# Shaping a minibinder against the methyltransferase RsmD

The target is RsmD from Cyanophyceae, an enzyme that methylates a guanine in 16S ribosomal RNA.

Target sequence: MSIRIYGNRLLQTVPGLATRPTPARVRESVFNILQDRIQGSRWLDLCSGAGTMGAEALCRGAIEVVGIENSRAACRVIRANWEKVVLNLHPQPTFRLIQADVRQTIQRDKLLGIFDIIYFDPPYSAGLYDTVIPGLVPWLDPEGILMVEHRSSEPLQTHCNPLSVNKTYVYGTTSLTCFSPNAPQ

Starting minibinder, 69 residues: MSEEEFERELEEILRKFKELAKRMKDKKAVEAGLAIYKWKLERAETSEEREVILKNMKEYYEKLERRVQ

Folding the sequences together gives this model.
């Protein structure tokens, strides 16, 4: 029950509790898309699951990863995985893991931080996308990118002021939609 | 800070962004910043929120200005 990531590192998985992990081909594509952005970046990992995406970001040169995950069991796995990853990285990046519901966090902590990359992979519902995505804007650097994993059958709104869709990538039943800030009309 | 001081500093940083945009080949970064900060200011509920937004605007300006030097 492990997932292999960049640098031949093995991560624990969350048995029986999480949504399915992001497929390896989607994960590989994410980091190919982000290859010119990840070094030195501040990464926000929403609905982190086993922390696979945040761990990849750390391995690939992110200087900071913050995770928000509601499940206590998932948080234990994430913490173990990220601690293992950062031990041998130099200079050592930082991470912080918040056990919380992302919906409550966007209302309660508008000043959480500023991030270059936000990855959002909720386990449920198109309704969460319309509610949560606008609430992430306070945390996004103006040159940042928001990547949202969703079902291909449930396309996201293409315009969510002040964000707009750059591109949607389709991998069978899984899609990845990328948003960035745009100039107002 | 006072409301008058906040508004004066906001006007100043907006003018600086306008001038910076003239010096850049690609003004998309300035446009993105202005869009995000306008959106944030319209939704700010407290003086603390507004002051943090202004601080972030100044930091972002400095980031962009270093690129053109």
């Amino acid at each position: 029950m492990s997932i292999r990531i960049y640098g031949n590192r093995l991560l624990q998985t969350v048995p029986g509790l999480a949504t399915r992990p992001t497929p390896a081909r989607v994960r590989e594509s994410v980091f190919n898309i982000l290859q010119d952005r990840i070094q030195g970046s501040r990464w926000l990992d929403l609905c982190s699951g086993a922390g696979t995406m945040g761990a990849e970001a750390l391995c690939r040169g992110a200087i900071e990863v913050v995770g928000i995950e509601n499940s206590r069991a998932a948080c234990r796995v994430i913490r173990a995985n990220w601690e293992k990853v950062v031990l041998n990285l130099h200079p050592q990046p930082t991470f912080r893991l918040i056990q919380a519901d992302v919906r409550q966090t966007i209302q309660r902590d508008k000043l959480l931080g500023i991030f270059d990359i936000i990855y959002f992979d909720p386990p449920y519902s198109a309704g969460l996308y319309d509610t949560v995505i606008p609430g992430l804007v306070p945390w996004l650097d103006p040159e940042g990118i928001l990547m949202v994993e969703h079902r291909s059958s449930e396309p996201l709104q293409t315009h969510c002021n002040p964000l707009s869709v750059n591109k949607t990538y389709v991998y069978g039943t899984t899609s990845l939609t990328c948003f960035s800030p745009n100039a107002p009309q | 800070m006072s409301e008058e001081e906040f508004e004066r500093e906001l006007e100043e940083i907006l003018r600086k962004f306008k001038e910076l945009a003239k010096r850049m080949k690609d003004k998309k970064a300035v446009e993105a910043g202005l869009a995000i900060y306008k959106w944030k200011l319209e939704r700010a509920e407290t003086s603390e929120e507004r002051e943090v937004i202004l601080k972030n605007m100044k930091e972002y300006y400095e980031k962009l200005e270093r690129r053109v030097q």

The site consists largely of loops. Target residues V137, P138, P142, P162 and P181 form a nonpolar surface, bordered by acidic D141 and E143, while another loop carries K110, L111 and I114. The binder's second helix presents A32, I36, Y37, W39 and K40 to the nonpolar surface, and its third brings Y60, K63 and R67 to the acidic border.

All structures here are predicted, and every change in binding is a computational model's assessment of them, not a measurement. Each candidate is made from the best design so far, called the baseline, and compared with it. Mutations always refer to the binder.

## 1. E31R, A32M and N56D

The candidate carrying E31R, A32M and N56D ranks worse than the starting design. Methionine rests on target P181 as alanine did, and the other mutated positions stay at the fringe. Elsewhere, binder E45 loses its salt bridge to target K110, and binder V52 leaves target L111. These indirect losses may explain the decline.

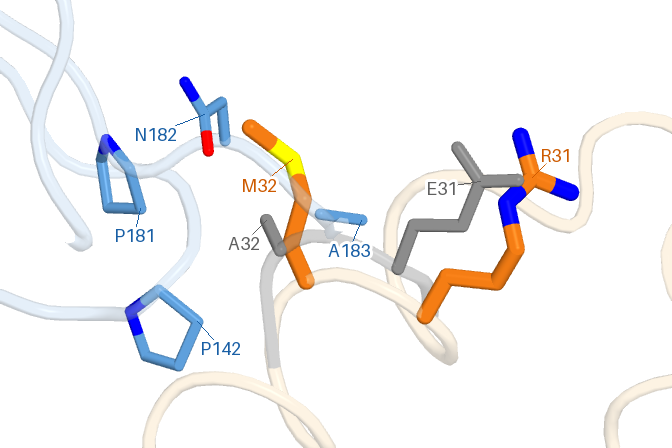
A32M and E31R near target P142, P181 and A183, with old side chains gray, new ones orange and target residues blue. Only one of the repeated predictions is pictured each time, with dashes for its possible hydrogen bonds; only those that persist from model to model count as bonds in the text.

## 2. I36H, K40L and R67G

Together, I36H, K40L and R67G are predicted to weaken binding greatly. Histidine hydrogen-bonds to the backbone of target V137 and L140, but burying a polar ring here may cost more than those bonds repay. Leucine trades lysine's hydrogen bond to target P138 for packing on V137. Glycine removes a salt bridge to target E143 and may loosen the third helix. The binder also shifts, making the causes hard to separate.

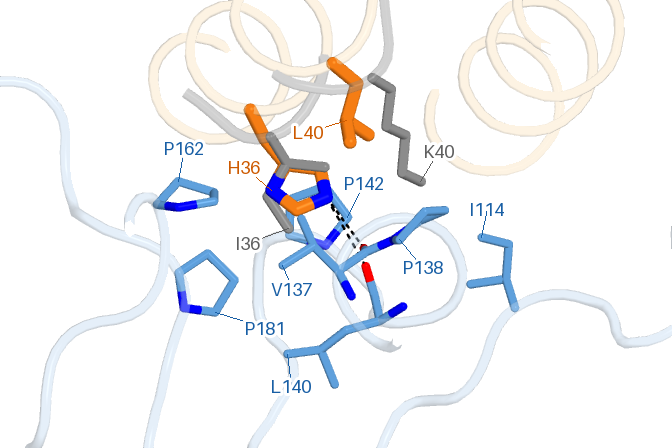
I36H and K40L beside target V137, P138, L140 and P142.

## 3. K40Y and E45V

With K40Y and E45V, computed binding goes down. Tyrosine lies against target V137 and P138 but gives up the hydrogen bond to the P138 backbone. Valine, in the loop between the binder's interface helices, cannot keep the salt bridge to target K110. The added packing apparently does not compensate.

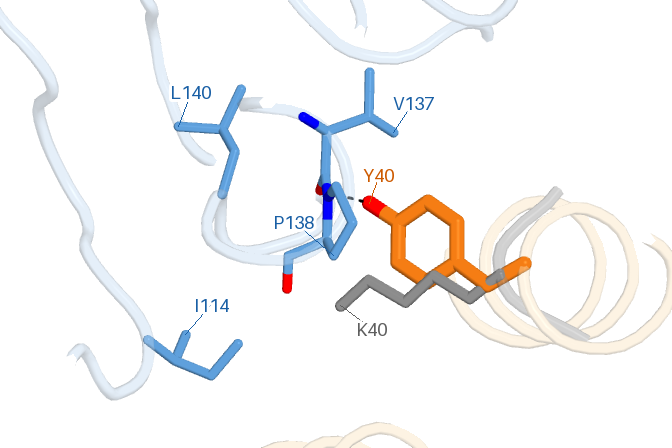
K40Y with target V137, P138 and L140.

## 4. E45R and L64N

The pair E45R and L64N ranks far worse. No reliable placement of the binder emerges, so new contacts cannot be read. Arginine reverses a charge that was paired with target K110. Binder L64 only grazed target E143, so any harm from polar asparagine may lie in the binder's own packing.

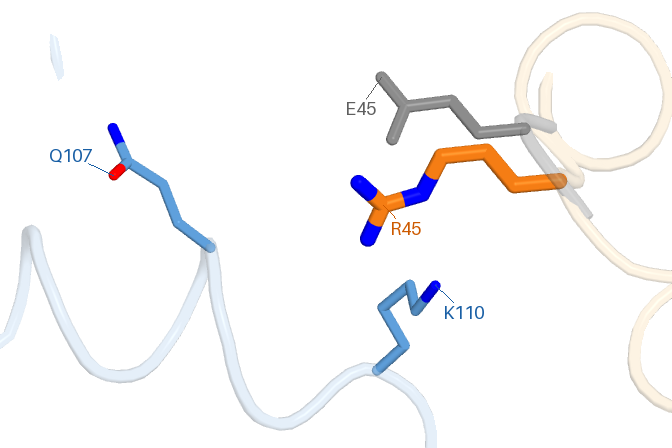
E45R near target Q107 and K110.

## 5. E11K, K40L and E59R

Combining E11K, K40L and E59R is predicted to strengthen binding, and this candidate becomes the baseline. Where glutamate had no lasting contact, R59 on the third helix lies against target I114 and forms a salt bridge with D141. Leucine gives up lysine's hydrogen bond but covers target V137 and P138, a reasonable match for an aliphatic side chain. Binder I36 also reaches V137, while binder W39 leaves P138. Position 11, on the first helix, stays off the interface. Positions 40 and 59 are the likely contributors, though neither is isolated.

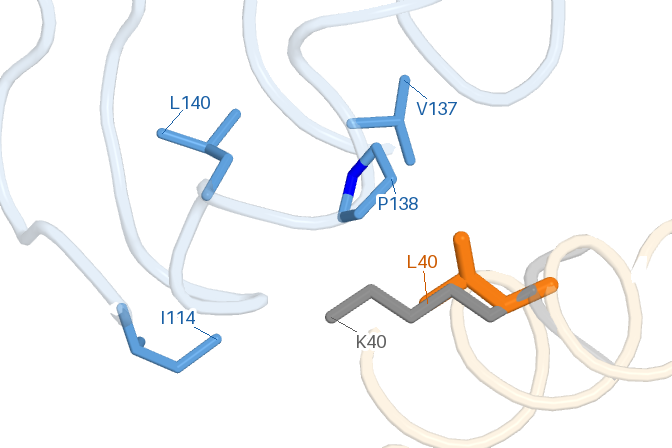
K40L beside target V137, P138 and L140.

## 6. W39Y and L64T

The modelled interaction gets much weaker with W39Y and L64T. Tyrosine still meets target N161 and P162, but loses tryptophan's contact with V137 and its hydrogen bond to the N161 backbone. The binder shifts, and its A29 parts from target E143. Threonine forfeits only a marginal contact, but as a polar, β-branched residue it may unsettle the third helix.

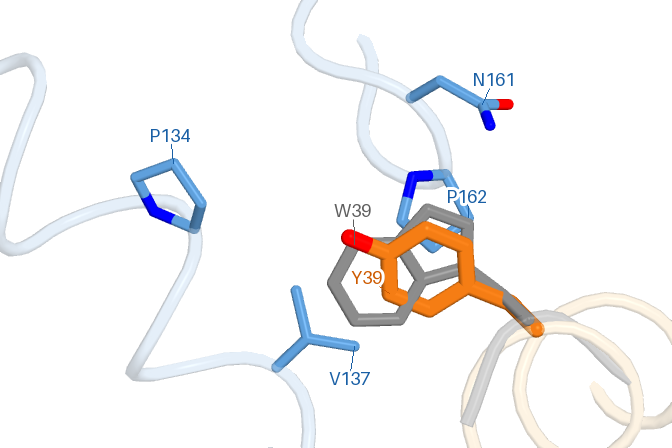
W39Y with target V137, N161 and P162.

## 7. E31I, L40Y and N56V

E31I, L40Y and N56V are predicted to destabilize the complex markedly. Position 31 loses target P184, and binder I36 slips off target V137. Tyrosine keeps leucine's partners, and valine touches target I114 as asparagine did. These modest contact changes do not readily explain so large a decline.

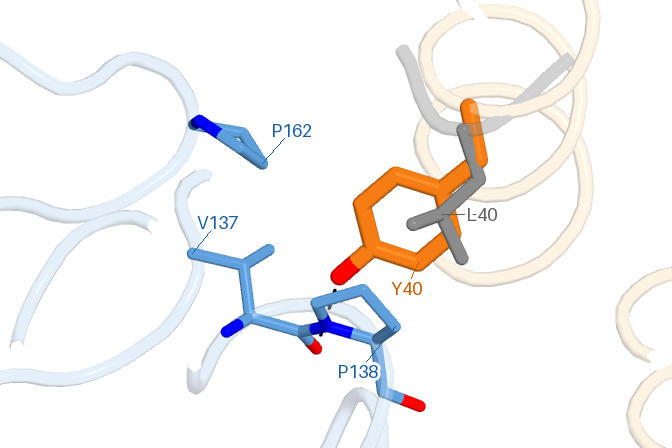
L40Y near target V137, P138 and P162.

## 8. A29L, Y37K and E48I

Introducing A29L, Y37K and E48I gives a candidate that ranks far worse. Its position on the target is uncertain. In the baseline, binder A29 sits against target E143 and binder Y37 against target P142, while binder E48 has no stable partner. Leucine may crowd a space suited to alanine, and lysine offers the proline no aromatic face.

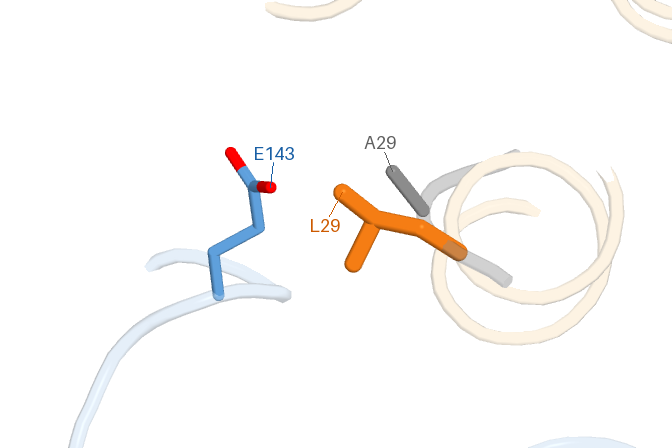
A29L near target E143, with the candidate laid onto the baseline's pose.

## 9. E45K and K63R

Computed binding goes up with E45K and K63R, and both pass into the baseline. Arginine keeps lysine's salt bridges to target D141 and E143, although it approaches the like charge of target R42. Position 45 has no persistent contact before or after. On the second helix, E31 gains target A183 and A32 gains target P181, while I36 loses target V137. A small reseating may help, but the contacts offer no clear cause.

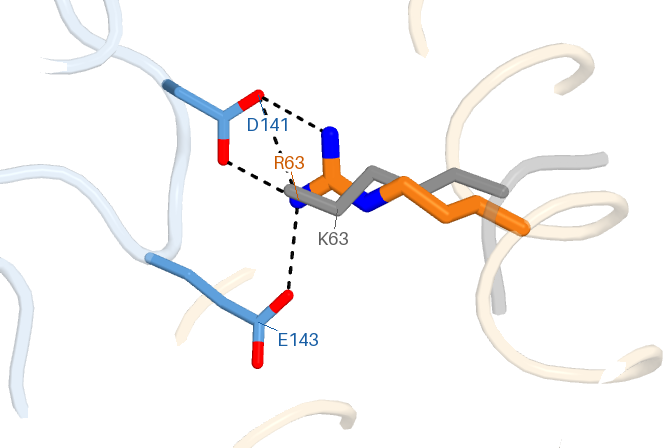
K63R with target D141 and E143.

## 10. E49D, Y60V and L64V

A third helix bearing E49D, Y60V and L64V makes the design rank far worse, with no dependable bound arrangement. Binder Y60 had covered target P142 and E143, whereas binder E49 and L64 only brushed the target. Removing the ring plausibly costs important packing, and two valines, which favor helices less than leucine does, could compound the loss.

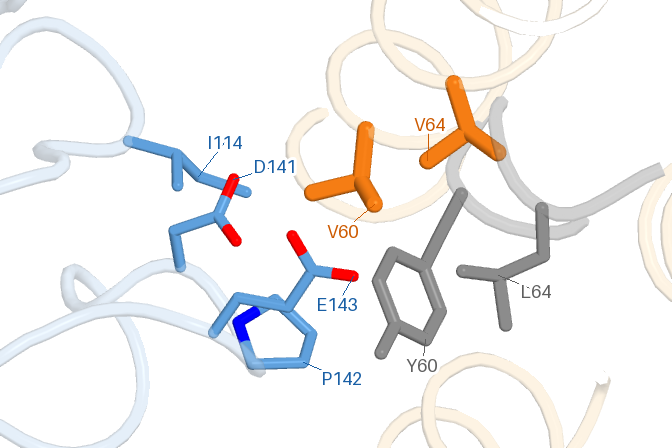
Y60V and L64V near target D141, P142 and E143.

## 11. A32L, I36F and R63K

A32L, I36F and R63K are predicted to stabilize the complex, making this candidate the baseline. Leucine extends from alanine's partner, target P181, to P142 and E143. Phenylalanine retains target P142, P162 and P181 and adds V137 and L140. The restored lysine keeps the salt bridges to target D141 and E143. Binder Y60 gains contact with D141, though binder W39 loses its hydrogen bond. Fuller coverage of the nonpolar surface probably accounts for the gain, since aromatic faces fit well against proline rings.

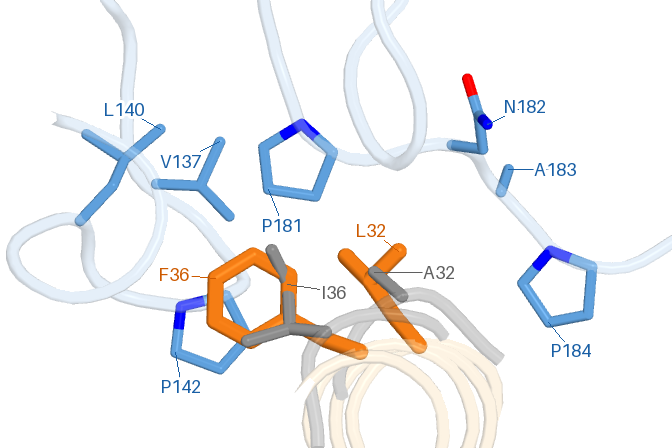
I36F and A32L among target V137, L140, P142 and P181.

## 12. F36L and Y60F

After F36L and Y60F, the modelled interaction gets weaker. Leucine holds target P142 and P162 but no longer reaches V137, L140 or P181. Phenylalanine at position 60 keeps all of tyrosine's partners. The contacts therefore point to the smaller side chain at 36, although a role for the missing hydroxyl cannot be excluded.

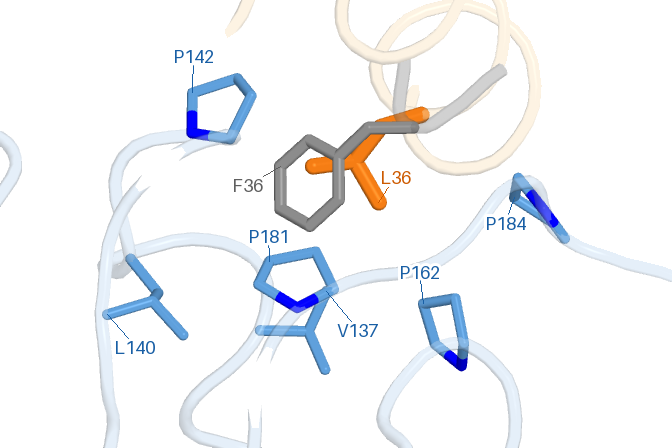
F36L among target V137, L140, P142, P162 and P181.

## 13. L32F and Y60M

L32F with Y60M is predicted to weaken binding substantially. Phenylalanine leaves target E143 and extends to N182 and A183, and the binder moves on the site. Methionine retains target P142 but loses D141 and E143. The bulkier residue at 32 may displace the second helix, while a flexible chain at 60 seems a poor substitute for a flat ring.

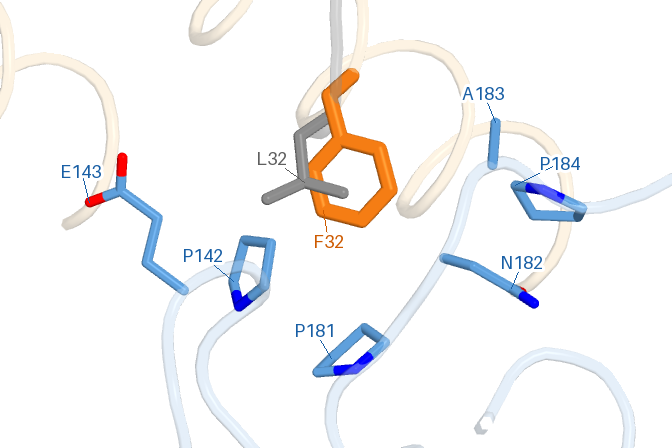
L32F beside target P142, P181, N182 and A183.

## 14. K18G, K55S and R59E

Computed binding is essentially unchanged by K18G, K55S and R59E, and the baseline is retained. Positions 18 and 55 have no regular target partners. Glutamate at 59 loses the salt bridge to target D141, but touches G113 and I114 and hydrogen-bonds to the I114 backbone. Binder V52 gains target D109 and W139, and binder N56 bonds to the backbone of target P138. Either these contacts compensate or the salt bridge contributes little.

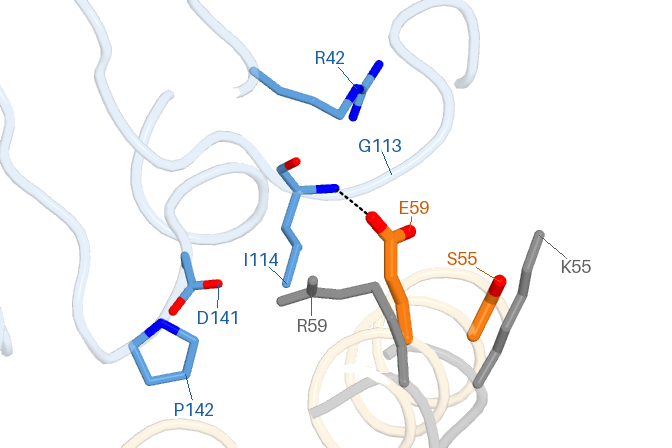
R59E and K55S with target G113, I114 and D141.

## 15. F36L, Y37Q and E49L

The combination of F36L, Y37Q and E49L ranks worse. Leucine at 36 again loses target V137 and L140, despite reaching P184, and glutamine scarcely meets target P142, where tyrosine had rested. Position 49 exchanges a salt bridge with target K110 for packing on W139. Removing two aromatic rings from the nonpolar surface probably outweighs the contacts gained.

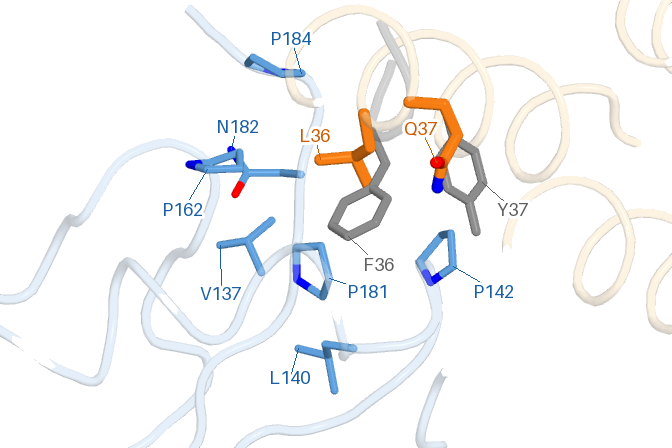
F36L and Y37Q near target V137, L140, P142 and P162.

## 16. L40E, V52K and N56L

With L40E, V52K and N56L, the candidate ranks far worse, and its placement cannot be trusted. In the baseline, binder L40 rests on target P138, binder V52 skirts target K110 and L111, and binder N56 meets target I114. Glutamate may bury a charge against proline, lysine may repel K110, and leucine removes a polar group of uncertain importance.

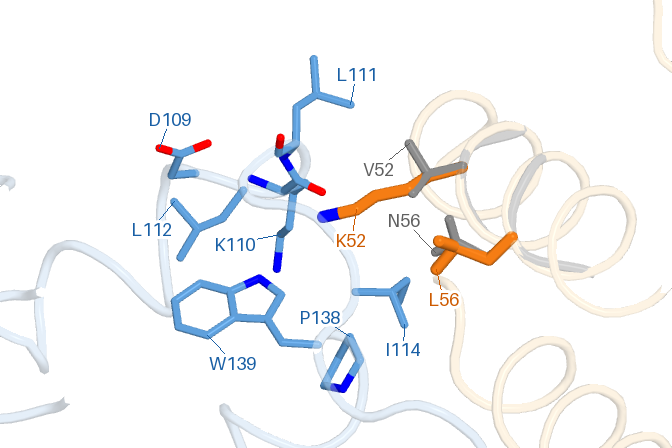
N56L and V52K laid onto the baseline's pose near target K110, L111 and I114.

## 17. E31W and W39F

E31W and W39F leave the modelled interaction about as strong as before, so the baseline stands. Phenylalanine meets target N161 and P162 just as tryptophan did, suggesting that a smaller nonpolar ring suffices. Position 31 loses target P184, and binder Y60 and K63 lose target E143. New contacts, from binder L40 to target P162 and binder V52 to target R108 and W139, may offset this.

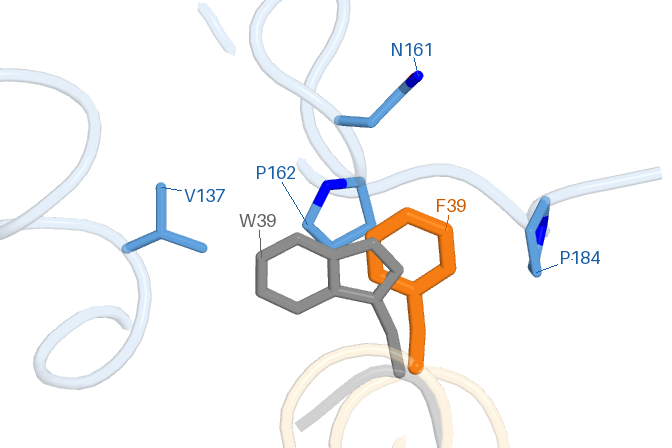
W39F beside target V137, N161 and P162.

## The resulting design

Candidate 11 is the best overall. It ranks far better than the start, and its interface is predicted with confidence. It carries E11K, A32L, I36F, K40L, E45K and E59R, with position 63 back at lysine.

Final sequence: MSEEEFERELKEILRKFKELAKRMKDKKAVELGLAFYKWLLERAKTSEEREVILKNMKRYYEKLERRVQ

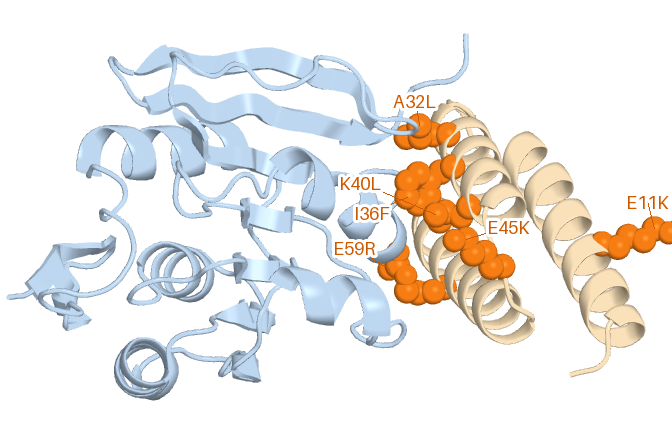
The final complex, with the target pale blue, the binder pale orange and side chains that differ from the start as orange spheres.

## What this target wants from a binder

The predictions favor a second helix that covers the proline-rich surface with nonpolar side chains. Phenylalanine at binder position 36 is central, spanning target V137, L140, P142, P162 and P181. Around it, the preferred set is leucine at 32 and 40, tyrosine at 37, and tryptophan or phenylalanine at 39.

On the third helix, they favor tyrosine at 60 over target P142, with positive side chains at 63 and 67 facing the acidic border of D141 and E143. Position 59 appears to tolerate either charge.

The predictions argue against a smaller or polar residue at 36, phenylalanine at 32, tyrosine or glutamate at 40, and loss of the rings at 37 and 60. Every candidate replacing binder N56 or L64 also ranks lower, despite their limited target contact. Because all mutations come in groups, these preferences remain inferences, best supported where different candidates agree.